Stepwise redesign of a nanobody against a MarR family regulator

The target was a MarR family transcriptional regulator from Cytophagales, possibly a single domain of it.

Target sequence: MTEQEFTILDELYFLTSYQDLSEAVGLEEAALLNSLKSLLEKKWIRCYKEADQELPYEDTDLEKDYARYYYLASKEGLLKHNQQ

Starting nanobody, numbered sequentially along the chain: QVQLVESGGGSVQAGGSLRLSCAASGSTSSIVIVGWFRQAPGKEREGVAALNVRKGRTYYANSVKGRFTVSLDNAKNTVYLQMNSLKPEDTALYYCAAILDLDSVPVDYGDFDYWGQGTQVTVSA

A model of the two together, with the target as the first chain:
């Protein structure tokens, strides 16, 4: 787990819009996007189009739509975060 | 193997305060995270506050920051949610939930393993 990934998970205990996440972590957009891809691929976070509409990673278009999504840490993500 | 029981709900006027309790029993030493969630009629369940029990860190939804405080009484195996400056939009059924350090993967919102039955909070204008 990278330091950037840890910081992101710390802000995703609850469903969080991209805008709120970006403001909270203060990362450059490219760095945040790359970290979100890594976290989704590892299944440490989940992606939502709406509060009640989770998107599996394979159904996302992160390059185009990352700023329209919501993110939430998974149980595995929170347990990995707790191990730090 | 964990049971969670909420209490302390009730009716209050806007600006008032309530304290919710989440009493845990059973294999409580396995609890890593305790979370508070709420669901208003016709809305999706949402996270409110959480406590990482091992590290003592607390987390809050933006809508409640500065108004709600979560705390732990280890002797009583009880987590509290102190709710101050209550607003009508805080009206909901409030649940506590726990993540345990287990191999199983839950299927519910936020992947929490155990849930309480809920306690109603009603805030009138």
């Amino acid at each position: 787990m990278t330091e950037q990934e840890f910081t992101i998970l710390d802000e995703l205990y609850f469903l969080t819009s991209y805008q709120d996440l970006s403001e909270a972590v203060g990362l450059e957009e490219a760095a945040l996007l790359n970290s979100l891809k890594s976290l989704l691929e590892k299944k440490w976070i989940r992606c939502y189009k709406e509060a009640d509409q989770e998107l599996p990673y394979e159904d996302t278009d992160l390059e185009k739509d990352y700023a329209r999504y919501y993110y939430l840490a998974s149980k595995e993500g929170l347990l990995k975060h707790n191990q730090q | 193997q964990v049971q969670l029981v909420e209490s302390g709900g009730g009716s209050v006027q806007a600006g008032g305060s309530l304290r919710l309790s989440c009493a845990a029993s059973g294999s409580t030493s396995s609890i890593v995270i305790v979370g508070w969630f709420r669901q208003a009629p016709g809305k999706e369940r949402e996270g409110v506050a959480a406590l990482n029990v091992r590290k003592g860190r607390t987390y809050y939804a933006n809508s409640v920051k500065g108004r709600f405080t979560v705390s732990l009484d280890n002797a009583k195996n009880t987590v509290y949610l102190q709710m101050n400056s209550l607003k009508p939009e805080d009206t909901a059924l409030y649940y506590c939930a726990a993540i345990l350090d287990l191999d199983s993967v839950p299927v519910d919102y936020g992947d929490f393993d155990y849930w309480g039955q809920g306690t109603q909070v009603t805030v009138s204008a």

The structures and binding changes described here were predicted by computation, and none was observed experimentally.

1. The first replacement was Asp113→His in the binder's CDR3, where the aspartate formed a salt bridge with target Lys75. It seemed from the prediction that this left affinity lower, and the starting design remained the parent sequence. His113 still lay against the lysine, and binder Arg57 picked up target Phe6, but these contacts apparently could not make up for the lost charge pair.

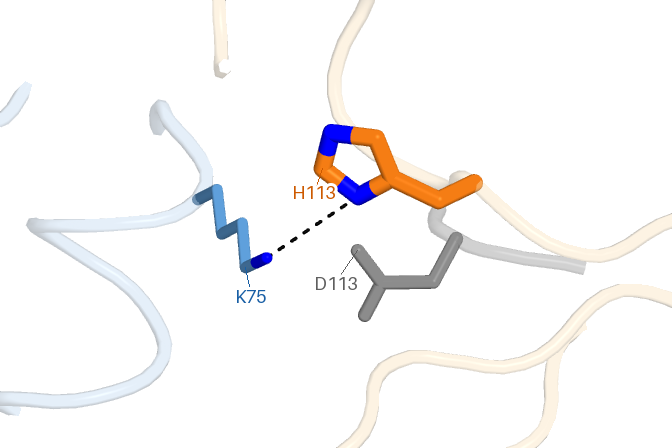
Asp113→His beside target Lys75, with the old side chain in gray, the new one in orange and the target in blue. The close-ups each come from a single predicted structure, whose polar contacts are dashed; a bond that most other predictions lack is treated as absent in the text.

2. Val32→Thr/Ala50→Phe altered a CDR1 valine resting on target Asn82 and a CDR2 alanine resting on target Phe14. Under this pair, predicted binding was far worse, and it was dropped. The binder could not be placed reliably, so there were no new contacts to read. A phenyl ring may have been too large for position 50, though the threonine could also have contributed.

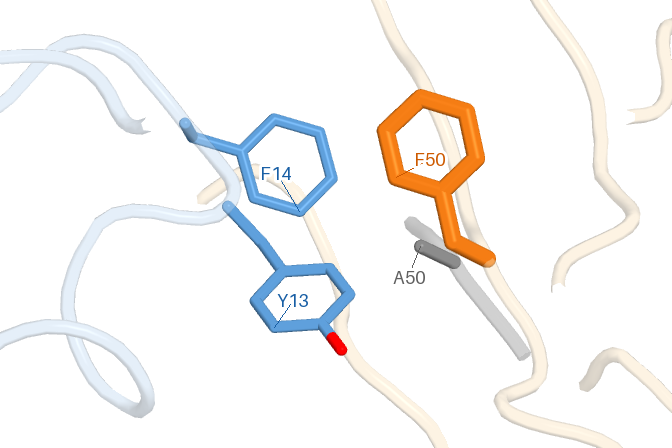
Ala50→Phe with target Tyr13 and Phe14.

3. Tyr109→Leu changed a CDR3 residue that had no consistent contact with the target. The replacement had essentially no effect on computed binding and was not kept. The leucine found no lasting partner either, suggesting that this side chain mattered little to the interface.

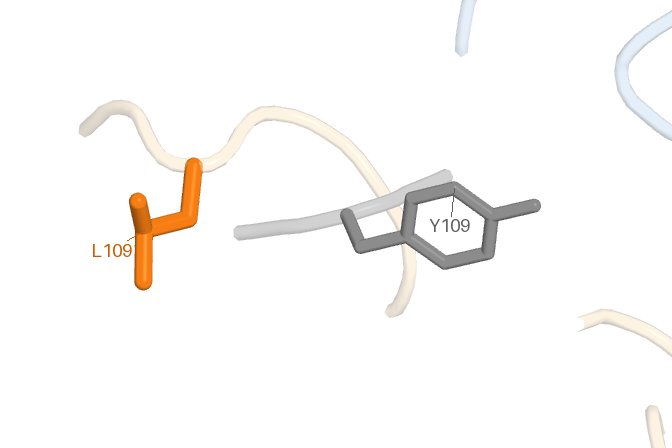
Tyr109→Leu, with the old binder laid onto the new pose and no target residue near enough to draw.

4. In Lys55→Arg/Phe112→Tyr, the CDR2 lysine had hydrogen-bonded to the backbone of target Gln84, while the CDR3 phenylalanine had no regular partner. The variant was predicted to bind better and became the parent sequence. Arg55 kept that bond, added one to the backbone of target Asn82, and lay against target Phe6 and Asn82. Its broad guanidinium group, able both to pack and to donate several hydrogen bonds, was a plausible source of the gain. Tyr112 made no persistent contact in this model, but its share could not be separated.

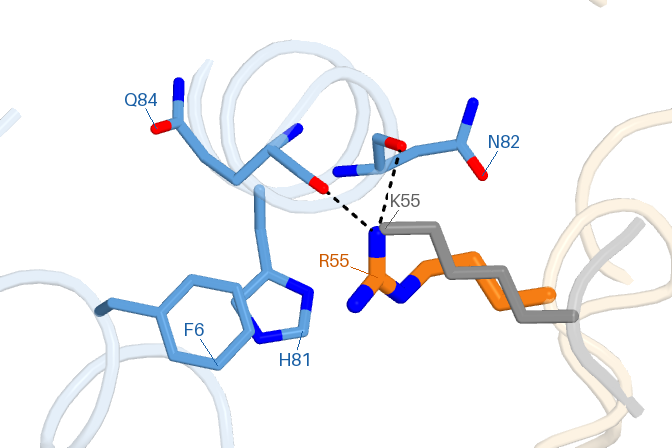
Lys55→Arg with target Phe6, His81, Asn82 and Gln84.

5. Arg55→Thr/Asp113→Tyr replaced that arginine, with its contacts to target Phe6, Asn82 and Gln84, and the aspartate paired with target Lys75. The modelled outcome for engagement of the target was a large loss, and the parent sequence stood. No trustworthy arrangement of the complex emerged, perhaps because two polar anchors had gone at once.

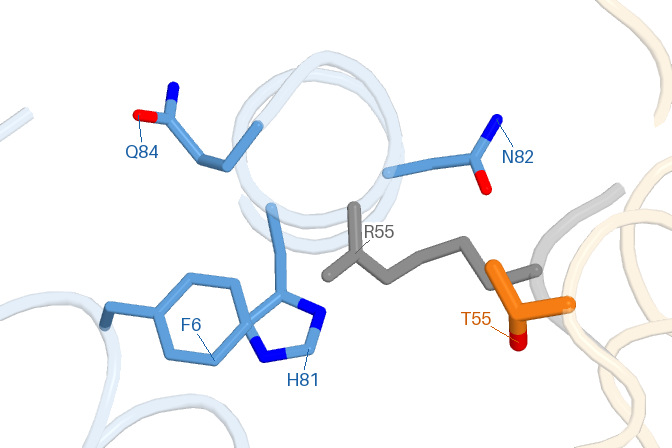
Arg55→Thr with target Phe6, His81, Asn82 and Gln84.

6. Val32→Phe/Ile99→Leu came next. In the parent sequence, Val32 touched target Leu79 and Asn82, and Ile99 in CDR3 touched target Lys75 and Leu79. The pair appeared to leave predicted affinity about where it was, and was set aside. Phe32 additionally reached target Leu78, and Leu99 traded Leu79 for Leu78. Contacts slipped elsewhere, including binder Arg54 on target Asn82, so gains and losses may have cancelled.

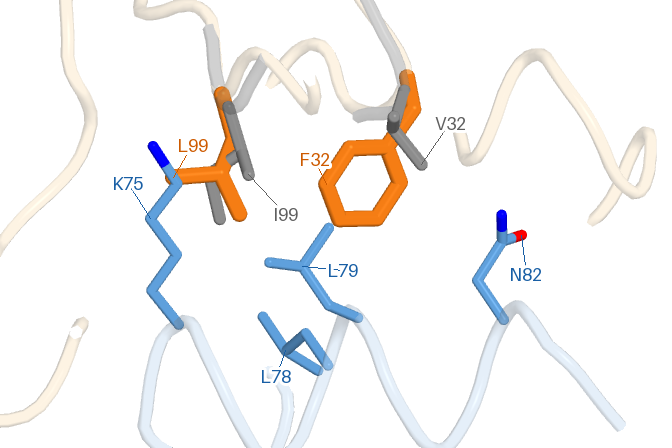
Val32→Phe/Ile99→Leu with target Lys75, Leu78, Leu79 and Asn82.

7. Tyr59→Leu replaced a CDR2 tyrosine that hydrogen-bonded to target Asp10 and leaned on Asp10 and Tyr13. With leucine there, computed binding was better, and the replacement was carried forward. Leu59 settled against target Glu11, Tyr13 and Phe14. Binder Phe37 now met Phe14, and binder Ala50 and Asn52 met Tyr13, although a few contacts near the target's C-terminus were lost. The smaller, branched side chain probably let the binder close more snugly around the two aromatic residues of this target loop.

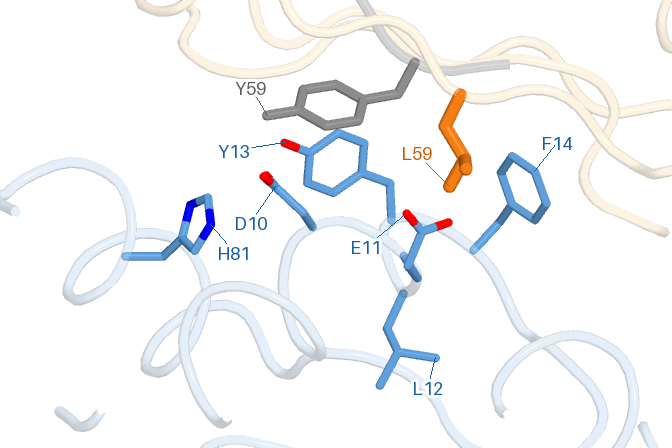
Tyr59→Leu with target Asp10 through Phe14 and His81.

8. Asn52→Gln/Leu102→Gln lengthened a CDR2 asparagine that hydrogen-bonded to target Tyr13 and Asn82, and changed a CDR3 leucine that only grazed target Lys75. The pair greatly weakened predicted binding and was discarded. Gln52 bonded to target Tyr13 and His81 and merely rested on Asn82, while Gln102 stayed marginal. Binder Phe37 lost target Phe14, and binder Arg55 lost target Phe6. The extra methylene may have pushed the surfaces out of register, though it was not tested alone.

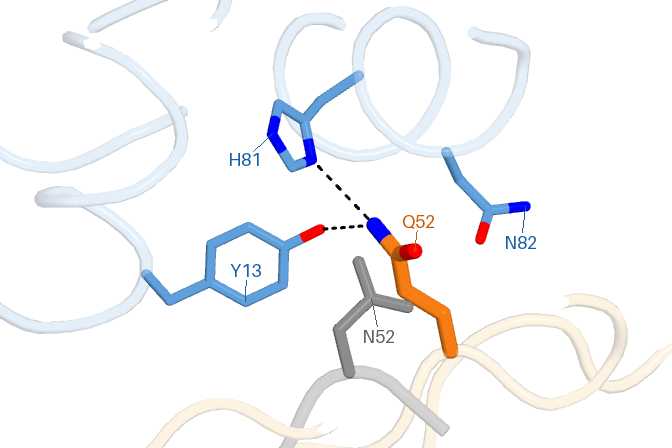
Asn52→Gln with target Tyr13, His81 and Asn82.

9. Val107→Ile/Tyr112→Phe involved two CDR3 residues: the valine brushed target Lys75, and the tyrosine by now hydrogen-bonded to the backbone of target Tyr13. This variant was expected to bind far worse and was not retained. Ile107 had no stable contact, Phe112 scarcely reached Tyr13, and binder Arg55 lost polar links it had acquired to target Asp10 and Tyr13. Removal of the tyrosine hydroxyl was a likely cause, without clearing the isoleucine.

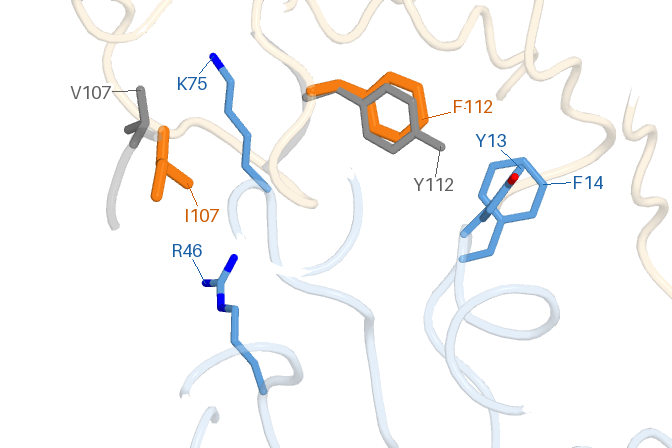
Val107→Ile/Tyr112→Phe with target Tyr13, Phe14, Arg46 and Lys75.

10. Ala50→Leu/Asn52→Thr changed the alanine lying against target Tyr13 and Phe14 and the asparagine bridging target Tyr13 and Asn82. The predicted result for engagement was a heavy loss, leaving the parent sequence in place. Leu50 kept both aromatic contacts, but Thr52 made neither hydrogen bond, and binder Ile33 and Phe37 came away from Tyr13 and Phe14, respectively. Crowding at 50, inadequate reach at 52, or both could have been responsible.

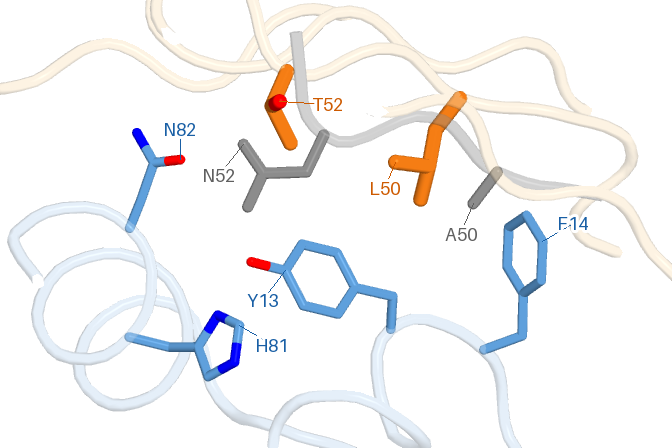
Ala50→Leu/Asn52→Thr with target Tyr13, Phe14, His81 and Asn82.

11. Leu59→Asp/Asp108→Glu exchanged the leucine on target Glu11, Tyr13 and Phe14, along with a CDR3 aspartate that had no settled contact. The model suggested that this left affinity much lower, and neither replacement was kept. Asp59 held only Tyr13, Glu108 remained unengaged, and binder Phe37 again lost Phe14. A carboxylate probably suited neither the aromatic patch nor the nearby target acids Asp10 and Glu11.

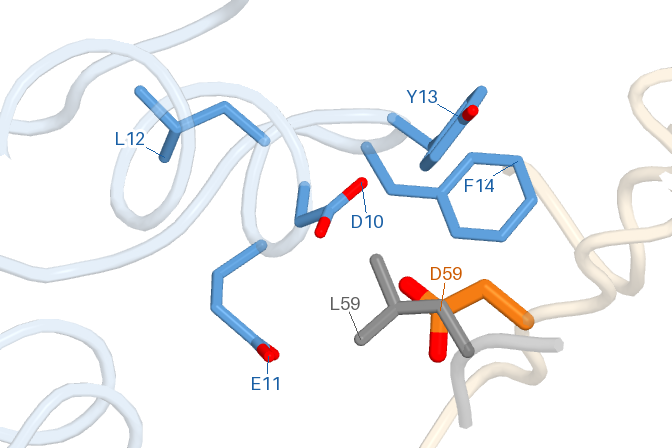
Leu59→Asp with target Asp10 through Phe14.

12. Tyr112→Arg changed only the residue bonded to the backbone of target Tyr13. Under this replacement, modelled binding was worse, so the tyrosine stayed. Arg112 formed no durable contact, supporting the idea that the tyrosine's hydrogen bond was useful.

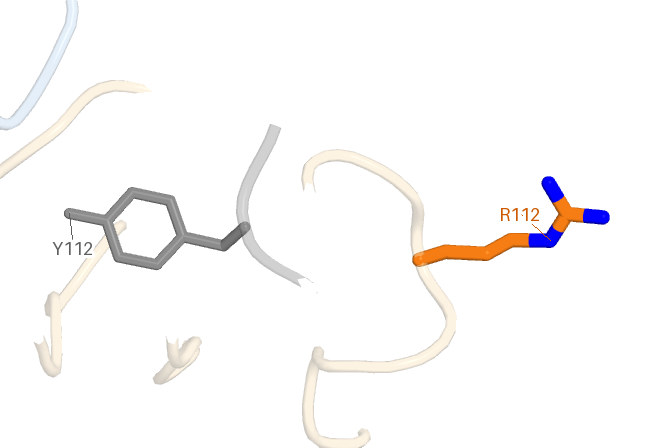
Tyr112→Arg, with the old binder superposed on the new pose and no target residue close enough to show.

13. Val32→Ala/Leu100→Val trimmed two side chains. Val32 by then only skimmed target Leu79 and Asn82, and Leu100 in CDR3 bonded through its backbone to target Lys75. The pair improved predicted binding and gave the new parent sequence. Val100 preserved the backbone bond, and Ala32 just reached Asn82. Binder Arg54 regained target Asn82, while binder Arg55 lost its bond to target Tyr13. These small shifts did not clearly explain the gain.

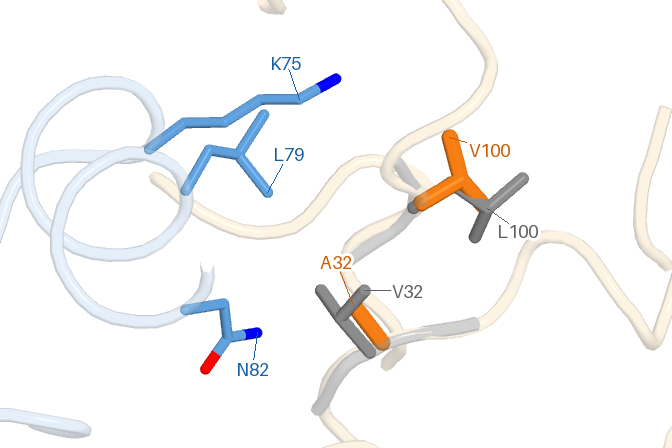
Val32→Ala/Leu100→Val with target Lys75, Leu79 and Asn82.

14. Ala50→Gly removed the methyl group that sat against target Tyr13 and Phe14. The variant was computed to bind about equally, and alanine was retained. Gly50 hardly met either ring, and binder Ile33 lost target Tyr13 and Leu78. The contacts did not show why this cost so little, but the position evidently tolerated a smaller residue.

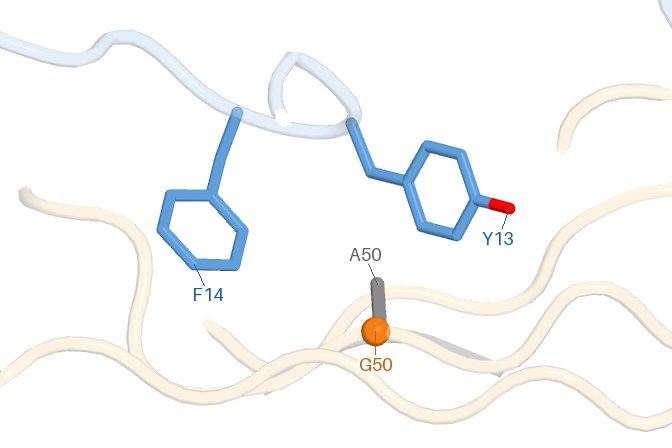
Ala50→Gly with target Tyr13 and Phe14.

15. Arg54→Gln/Asp113→Ser altered the CDR2 arginine lying on target Asn82 and the aspartate salt-bridged to target Lys75. The outcome for engagement was a predicted loss, and the step was not carried forward. Gln54 kept its contact and added a hydrogen bond to Asn82, and binder Leu102 gained target Leu78 and Leu79, but Ser113 had no lasting partner. As in step 1, the missing salt bridge was the likeliest explanation.

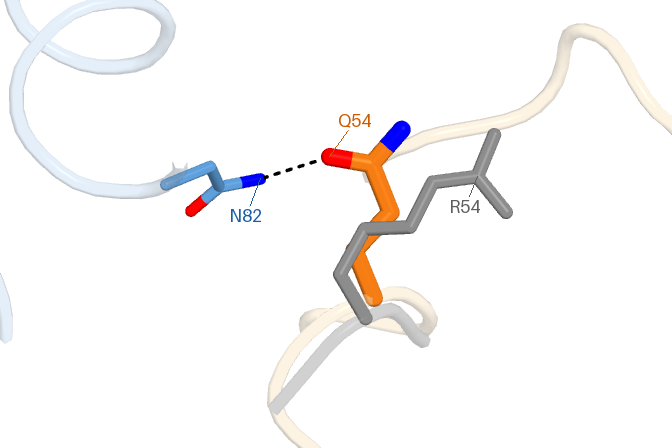
Arg54→Gln with target Asn82.

16. Leu59→Phe/Asp101→Gln replaced the leucine on target Glu11, Tyr13 and Phe14 and a CDR3 aspartate resting on target Leu79. It seemed from the model that affinity ended far lower, and the parent sequence was unchanged. Phe59 touched target Asp10 and Tyr13, as the original tyrosine had, and missed Phe14, while Gln101 only brushed target Leu79 and Gln83. An aromatic ring at 59 probably fitted less well than leucine, although the change at 101 may have added to the loss.

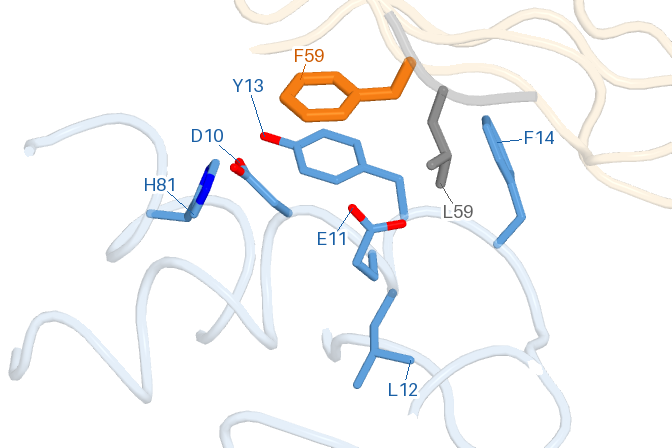
Leu59→Phe with target Asp10 through Phe14 and His81.

The best design came from step 13 and carried Val32→Ala/Lys55→Arg/Tyr59→Leu/Leu100→Val/Phe112→Tyr. It was predicted to bind far better than the starting nanobody, with a confidently modelled interface.

Final sequence: QVQLVESGGGSVQAGGSLRLSCAASGSTSSIAIVGWFRQAPGKEREGVAALNVRRGRTLYANSVKGRFTVSLDNAKNTVYLQMNSLKPEDTALYYCAAIVDLDSVPVDYGDYDYWGQGTQVTVSA

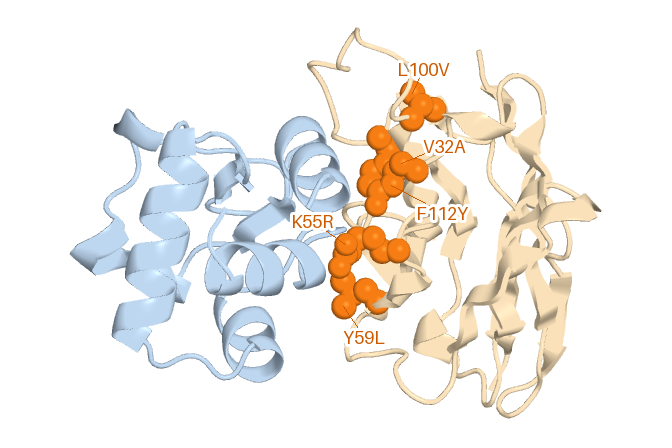
The whole final complex, with the target in pale blue, the binder in pale orange and the side chains that differ from the start as orange spheres.

The predictions favored a close fit around target Tyr13 and Phe14. On the binder, that meant leucine at 59, a small residue at 50, asparagine at 52 bridging to target Asn82, and tyrosine at 112 to reach the loop's backbone, with Ile33 and Phe37 completing the packing. Around this core they favored an acidic residue at binder 113 for target Lys75 and, probably, arginine at 55 against target Phe6, His81 and Asn82. Binder Arg57 paired with target Asp10 and Glu11, and binder Asp111 with target Arg46, though neither position was varied. The smaller binder residues Ala32 and Val100 were favored as a pair.

The clearest things to avoid in the binder were losing the charge at 113 and giving up the tyrosine at 112. On the less direct evidence of paired replacements, the predictions also disfavored bulk at 50, a longer or shorter residue at 52, and aspartate or phenylalanine at 59.